# Side-chain changes in a minibinder against dTTP/UTP pyrophosphatase

The target, a bacterial dTTP/UTP pyrophosphatase: MVLASRSPRRAELLSSAGIEFQIRVADVDEAVIPGEAPLEYVTRLAREKAAAVPASPDEIILGADTTVVVDGQILGKPEDAADASRMLRALSGREHQVITGVCVRRGDDVQAGAVTTTVWFRTMSEAEIAGYVASGEPMDKAGAYGIQGLAAQFIPRIDGSYANVVGLPVHLVCDLLEGL

The starting 68-residue minibinder: MKRKYLVILRLRDKSGKVFVYEFFNAIDWEVIIEYGEQKLVVYYESGRKDEPVAEPGDEILSVKVRPQ

Predicted complex (target, then binder):
């Protein structure tokens, strides 16, 4: 199987699940299409990532995309420290959604799906936000946080899949592979 | 259209497990230092770049490049 993602967290999740894979990455335009719902967005990007990498007809290719949604707005990766702080203030003291789209393909056979998980943040002080941003942990993550690391101290509850919040709902990956 | 390269990253994570990343259609690359650690950045013809893939405690074992 080929993982069509640069995410170290997705590679770690697959490896921990005992799945053997190679990692191939190609350029994909991740811009939101005007009017696109978050679910449509992550599903489309998962498909495009799976389609963008070179593969033989026999290879199974896994694409995925994860986004954070609060007040109907998609929070991507922060552009800089100030943007990370802005995102963390938007998440502070309330719930948001984490949505991951998944696509598996072998030649012309394509299976796709998505998983949504609700995540709650406790209220964070300005000092806590500044300290977390200074760690650099937010900078490569949708919504400016990763649940596996320092931000775990801010997250009292999730409703859904922990693996989805990390970046890959491995249970959905297994279900989609069965449909090939 | 610029010449394109395959960039191959070998990365050891904090648990000691090795991952090999193949970046296709790259036009440039560099190794930078952030928070005292080496990270790979890959550039594309579109003007987009991949963010560094390494997390704290990860180690770059090698970066190899070949023409496509």
């Amino acid at each position: 199987m080929v993982l069509a993602s640069r995410s170290p967290r997705r590679a770690e999740l697959l490896s921990s699940a005992g799945i053997e894979f190679q990692i191939r990455v190609a350029d994909v335009d991740e811009a939101v299409i005007p009017g696109e719902a978050p679910l449509e967005y992550v599903t489309r990007l998962a498909r495009e990532k799976a389609a963008a990498v070179p593969a033989s007809p026999d290879e199974i290719i896994l694409g995925a995309d994860t986004t954070v949604v609060v007040d109907g707005q998609i929070l991507g990766k922060p552009e800089d420290a100030a943007d990370a702080s802005r995102m963390l203030r938007a998440l502070s003291g309330r719930e948001h959604q984490v949505i991951t789209g998944v696509c598996v393909r072998r030649g012309d056979d394509v299976q796709a799906g998505a998983v949504t998980t609700t995540v709650w943040f406790r209220t964070m002080s300005e000092a806590e936000i500044a300290g977390y941003v200074a760690s650099g942990e937010p900078m490569d993550k949708a919504g400016a946080y990763g649940i596996q690391g320092l931000a775990a101290q801010f997250i009292p509850r999730i409703d859904g899949s922990y693996a989805n919040v990390v970046g890959l709902p491995v249970h959905l990956v297994c279900d989609l592979l069965e449909g090939l | 259209m610029k010449r394109k390269y395959l960039v191959i990253l070998r990365l050891r994570d904090k648990s000691g497990k090795v991952f090999v990343y193949e970046f296709f259609n790259a036009i440039d690359w560099e190794v930078i230092i952030e928070y005292g650690e080496q990270k790979l950045v890959v550039y594309y013809e579109s003007g987009r770049k991949d963010e560094p893939v390494a997390e704290p405690g990860d180690e770059i074992l090698s970066v190899k490049v070949r023409p496509q």

The binder's second strand pairs, backbone to backbone, with the target strand I23 to V25. Beside that strand, the target presents a loop carrying R6 and a helix carrying P8, A11, E12 and S15. The binder also reaches the target's acidic D27 and D29, and a separate patch around G136.

All structures and effects on binding here are computed, not measured. Each mutant makes one change to the incumbent, the best design so far, and is compared with it.

## 1. D13M

With D13M, predicted binding is much stronger. The aspartate, on the binder's first strand, holds a negative charge close to the target's equally negative E12. Methionine is neutral and rests against both P8 and E12 of the target. The gain probably combines relief from repulsion with new nonpolar contact. This mutant becomes the incumbent.

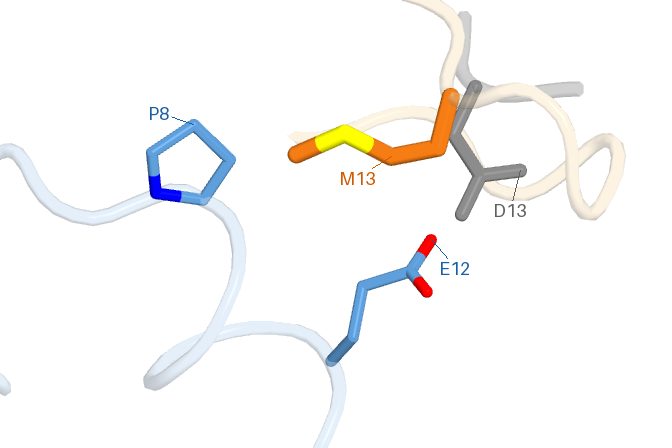
D13M beside target P8 and E12, with the old side chain in gray, the new one in orange and target residues in blue. Dashes in these pictures mark polar contacts in a single prediction; the description keeps to bonds found in a majority of the models.

## 2. Y35H

Y35H leaves computed binding about level. The tyrosine, in a binder loop, lies across target A134, S135, G136 and M139, whereas the smaller histidine keeps no consistent hold on the target. A contact can look substantial and yet apparently contribute little. The incumbent keeps Y35.

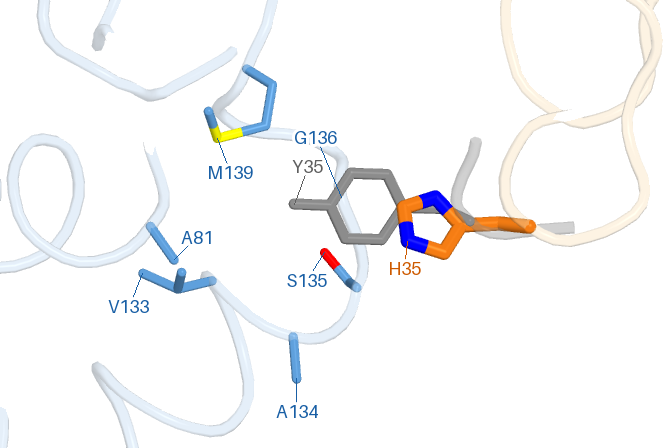
Y35H with the target patch that includes A134, S135, G136 and M139.

## 3. Y21F

The calculation favors Y21F. On the binder's second strand, tyrosine meets target R6 and I23. Phenylalanine keeps those partners and adds target S7 and P8, while binder L11 also comes into contact with P8. The two side chains differ only by a hydroxyl, which is costly to bury without a hydrogen-bond partner, so removing it may let the ring settle more closely. F21 is carried forward.

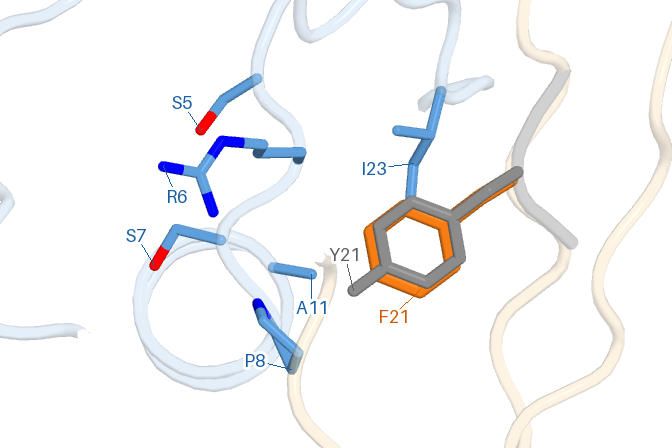
Y21F among target residues including R6, S7, P8 and I23.

## 4. Y44N

Computed binding goes down with Y44N. The third-strand tyrosine leans on target D27, and asparagine keeps that contact and even adds a hydrogen bond. However, binder R48 loses its salt bridge to target D27 and its packing against D27 and V28. New contacts from binder E51 to target R6 and binder V53 to target P8 do not make up the difference. The tyrosine may help to position R48, and it stays.

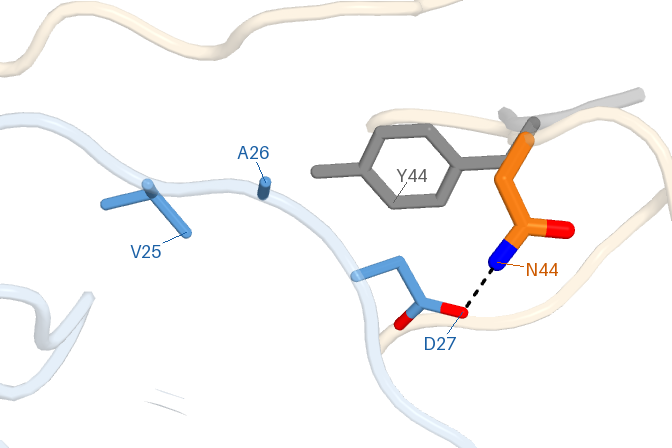
Y44N next to target V25, A26 and D27.

## 5. F19T

F19T makes predicted binding much weaker. From the second strand, the phenylalanine reaches A11, E12 and S15 on the target helix as well as the target's F21 and I23. Threonine retains only I23. A short, polar side chain presumably cannot fill the space between helix and strand as the ring does. The incumbent keeps F19.

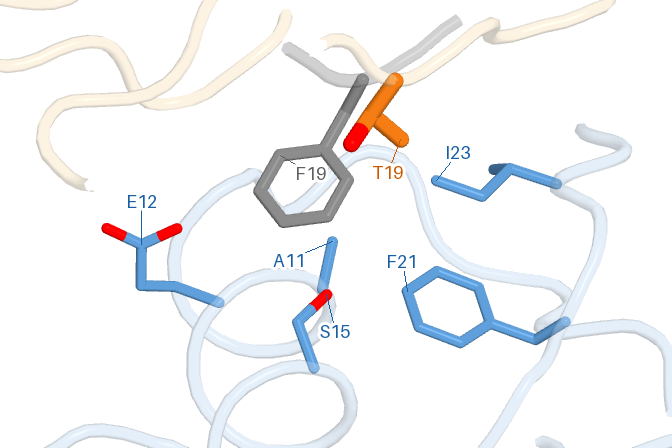
F19T with target A11, E12, S15, F21 and I23.

## 6. L11G

L11G is strongly disfavored by the calculation. The first-strand leucine touches target P8, but the glycine mutant cannot be placed reliably on the target, so its contacts are unknown. Glycine removes a hydrophobic side chain and is poorly suited to strands, so the damage could involve the binder's own fold as well as the interface. L11 is retained.

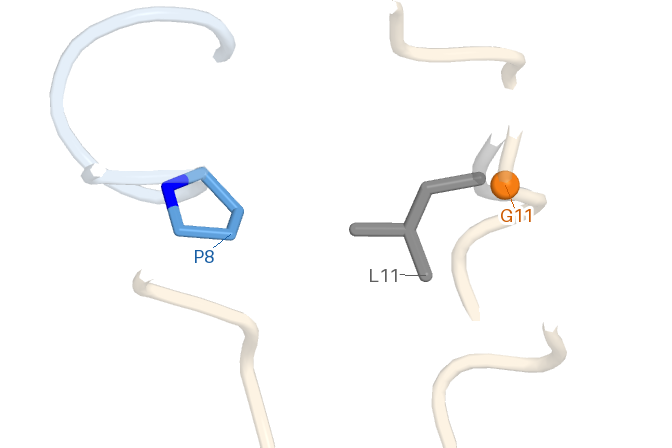
L11G near target P8, with the mutant laid onto the incumbent's pose.

## 7. S15Y

Predicted binding is about the same with S15Y. The serine, in a binder loop, forms a hydrogen bond with target E12, which the tyrosine only grazes. That bond seems dispensable, as can happen when water offers both partners an equally good alternative. The incumbent stands.

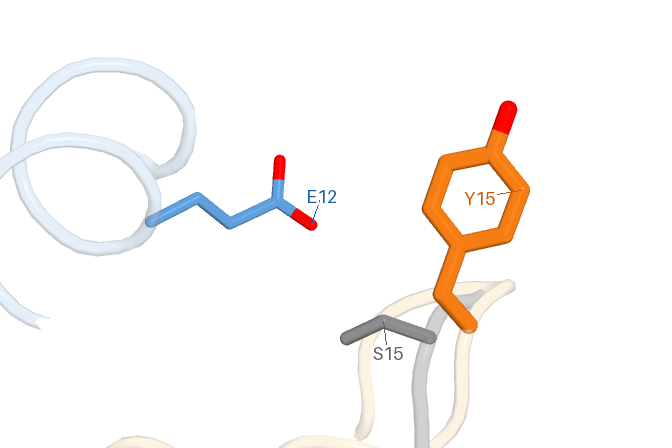
The binder's S15Y change beside target E12.

## 8. E22F

With E22F, computed binding drops sharply. This second-strand position makes backbone hydrogen bonds to target I23 and V25 with either side chain. The binder shifts, however, and its F21 loses contact with target S7.

Glutamate forms a salt bridge with target R24 in the starting design, so a negative charge may suit this neighborhood better than a bulky ring. That bridge is not a steady feature of the incumbent, though, and the contacts explain the loss only in part. E22 stays.

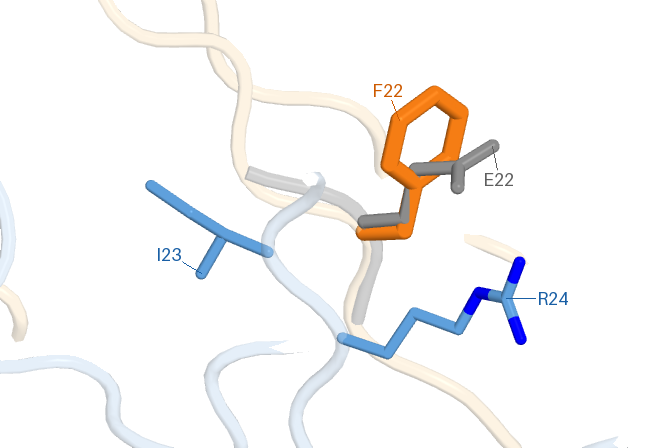
E22F alongside target I23 and R24.

## 9. V20R

The calculation is indifferent to V20R. Valine and arginine alike make only glancing contact with target I23. Side chains alternate between the faces of a strand, so position 20, between binder F19 and F21, probably points away from the surface those rings cover. The change is not kept.

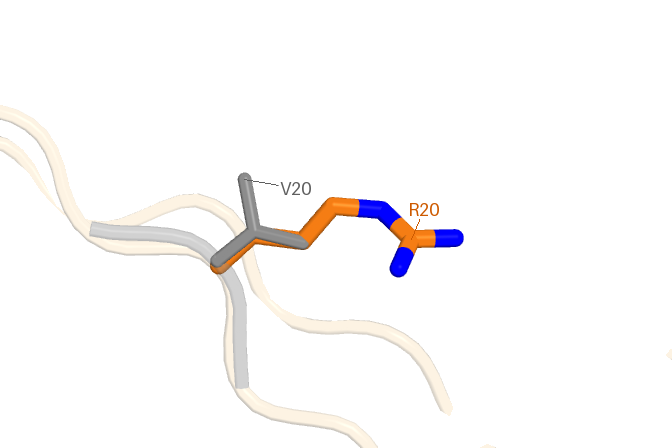
V20R on the binder, with no target residue close enough to be drawn.

## 10. K17H

Computed binding holds steady with K17H. In the incumbent, this second-strand lysine donates a hydrogen bond to target S16. Histidine gives up that bond and just brushes target E12 and S15, which suggests that neither the bond nor a full positive charge is essential. K17 remains.

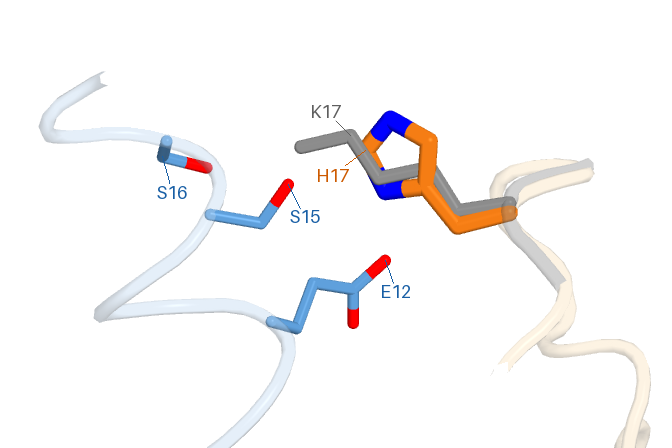
K17H near target E12, S15 and S16.

## 11. V20M

V20M makes no appreciable difference to predicted binding. Like the valine it replaces, methionine scarcely reaches target I23. Branched, charged and flexible nonpolar side chains all fare alike here, consistent with a position at the margin of the interface. The incumbent keeps V20.

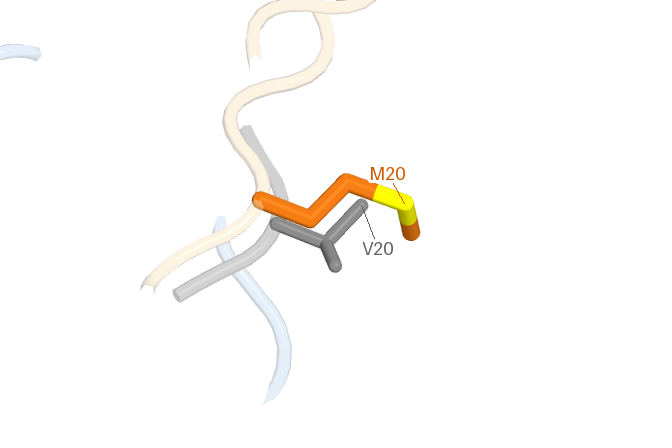
V20M on the binder, with no target residue within drawing distance.

## 12. E22Y

Predicted binding is far weaker with E22Y. The glutamate sits where the binder's backbone pairs with target I23 and V25, and the tyrosine mutant has no dependable bound arrangement to inspect. Since both aromatic replacements do badly, a large ring here, the loss of the charge, or both may unsettle the way the strands meet. E22 is again retained.

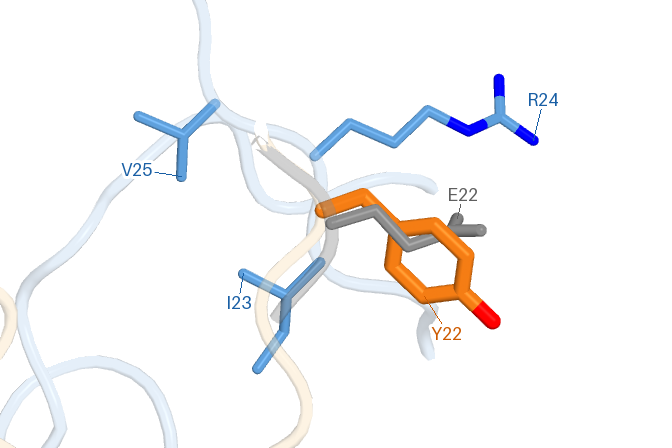
E22Y laid onto the incumbent's pose, with target I23, R24 and V25.

## 13. V53A

V53A is neither favored nor disfavored. The fourth-strand valine sits against target D140, while alanine makes only faint contact with target R6, P8, R9 and D140. A nonpolar group probably gains little from lying beside an aspartate, so trimming it costs little. The incumbent is unchanged.

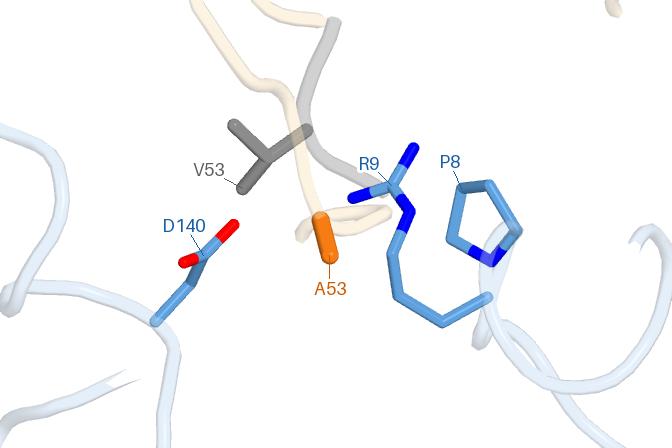
V53A with target P8, R9 and D140.

## 14. E37R

Computed binding goes up with E37R. The third-strand glutamate has no lasting contact with the target. Arginine reaches far enough to form a hydrogen bond with the backbone of target S135 and to lie along E137. With both E137 and D140 in this part of the target, exchanging a negative charge for a positive one plausibly helps too. This mutant is the new incumbent.

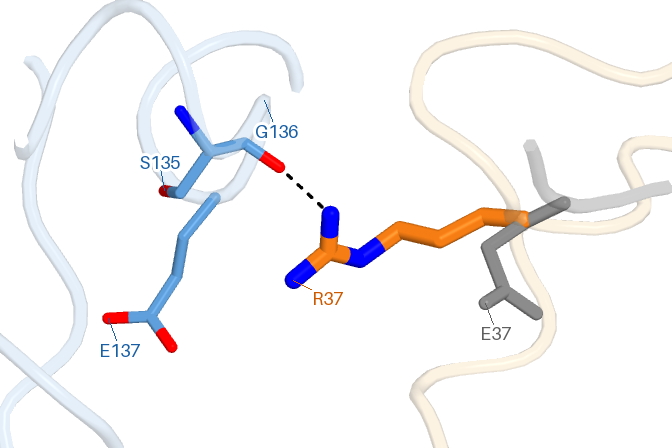
E37R beside target S135, G136 and E137.

## 15. K17L

The calculation strongly disfavors K17L. Leucine loses the lysine's hydrogen bond to target S16 and only skims target S15. Farther away, binder R37 loses its bond to target S135, while binder E55 and D58 pick up contacts with target R9.

Histidine also gives up the S16 bond, without penalty in the previous incumbent, so that loss alone is an unlikely cause. The position may need a polar side chain, or leucine may alter how the binder sits, but the contacts do not settle it. K17 stays.

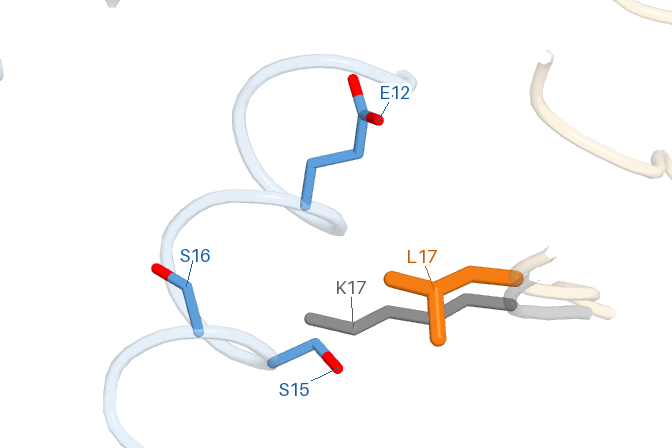
K17L near target E12, S15 and S16.

## 16. F21Y

F21Y, a return to the starting residue, sends computed binding steeply down. Tyrosine still meets target R6 and I23 but loses S7 and P8, and the hydrogen bond from binder R37 to target S135 also disappears. This mirrors the third mutant and supports the inference that the hydroxyl keeps the ring from seating fully. The binder keeps F21.

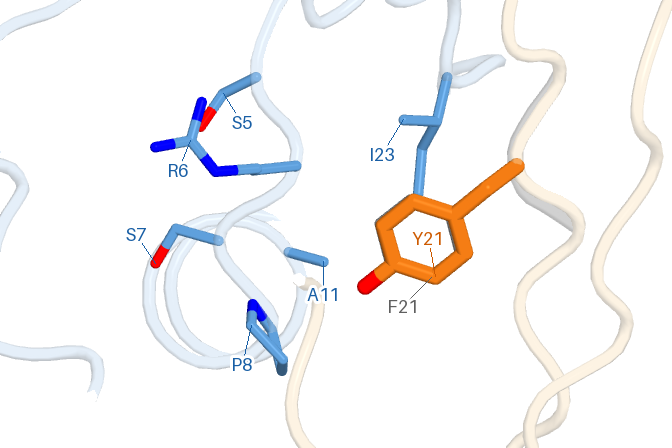
The binder's F21Y change among target residues including R6, S7, P8 and I23.

## 17. P52V

Predicted binding is stronger with P52V. The proline, on the fourth strand, hardly reaches target R6, whereas valine makes nonpolar contact with target P8. Valine also suits a strand better than proline, which restricts the backbone and lacks an amide hydrogen. Either effect could account for the gain, and the change is kept.

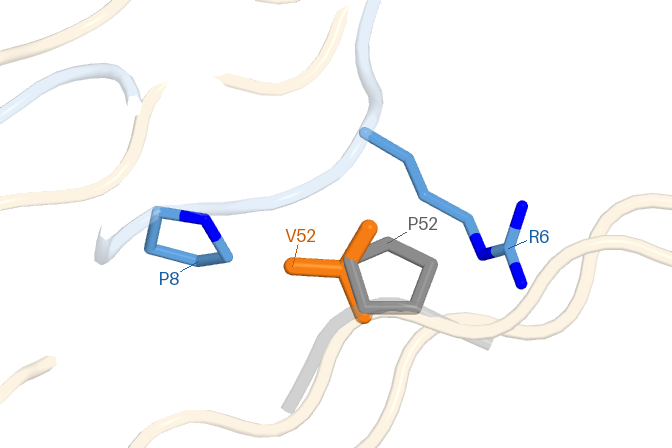
P52V with target R6 and P8.

## The final design

The best design of the series is D13M + Y21F + E37R + P52V. Its predicted binding is much stronger than that of the starting design, and its interface is modelled with confidence.

Final sequence: MKRKYLVILRLRMKSGKVFVFEFFNAIDWEVIIEYGRQKLVVYYESGRKDEVVAEPGDEILSVKVRPQ

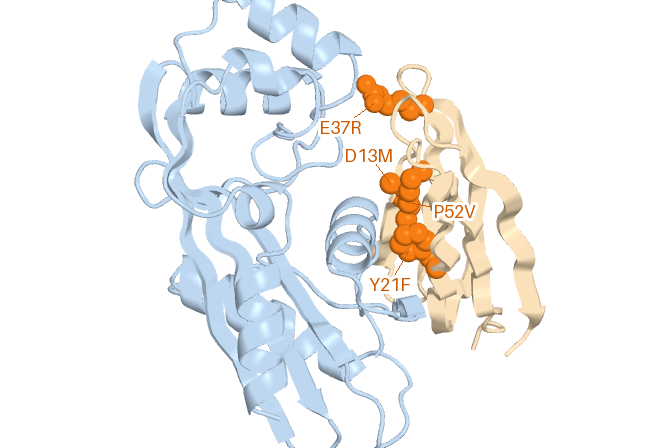
The whole final complex, with the target in pale blue, the binder in pale orange and the side chains that differ from the start as orange spheres.

## What this target wants from a binder

The predictions favor a binder strand paired with target I23 and V25, with nonpolar side chains covering the adjacent helix and loop. On the binder, F19 spans the target's helix and strand, while L11, M13, F21 and V52 gather around target P8. Within the paired strand, glutamate is preferred at binder position 22 over either aromatic residue tried.

Around this center, the favored design matches the target's acidic loops with positive charge. Binder R37 reaches target S135 and E137, and binder R48 forms salt bridges with target D27 and D29, apparently supported by binder Y44. Binder position 17 seems to prefer a polar residue such as lysine or histidine. Binder positions 15, 20, 35 and 53 tolerate the replacements tried but gain nothing from them.

The calculations argue against giving the binder an acid at 13, a hydroxyl on the ring at 21, an aromatic ring at 22, leucine at 17 or proline at 52, and against cutting down the side chains at 11, 19 and 44.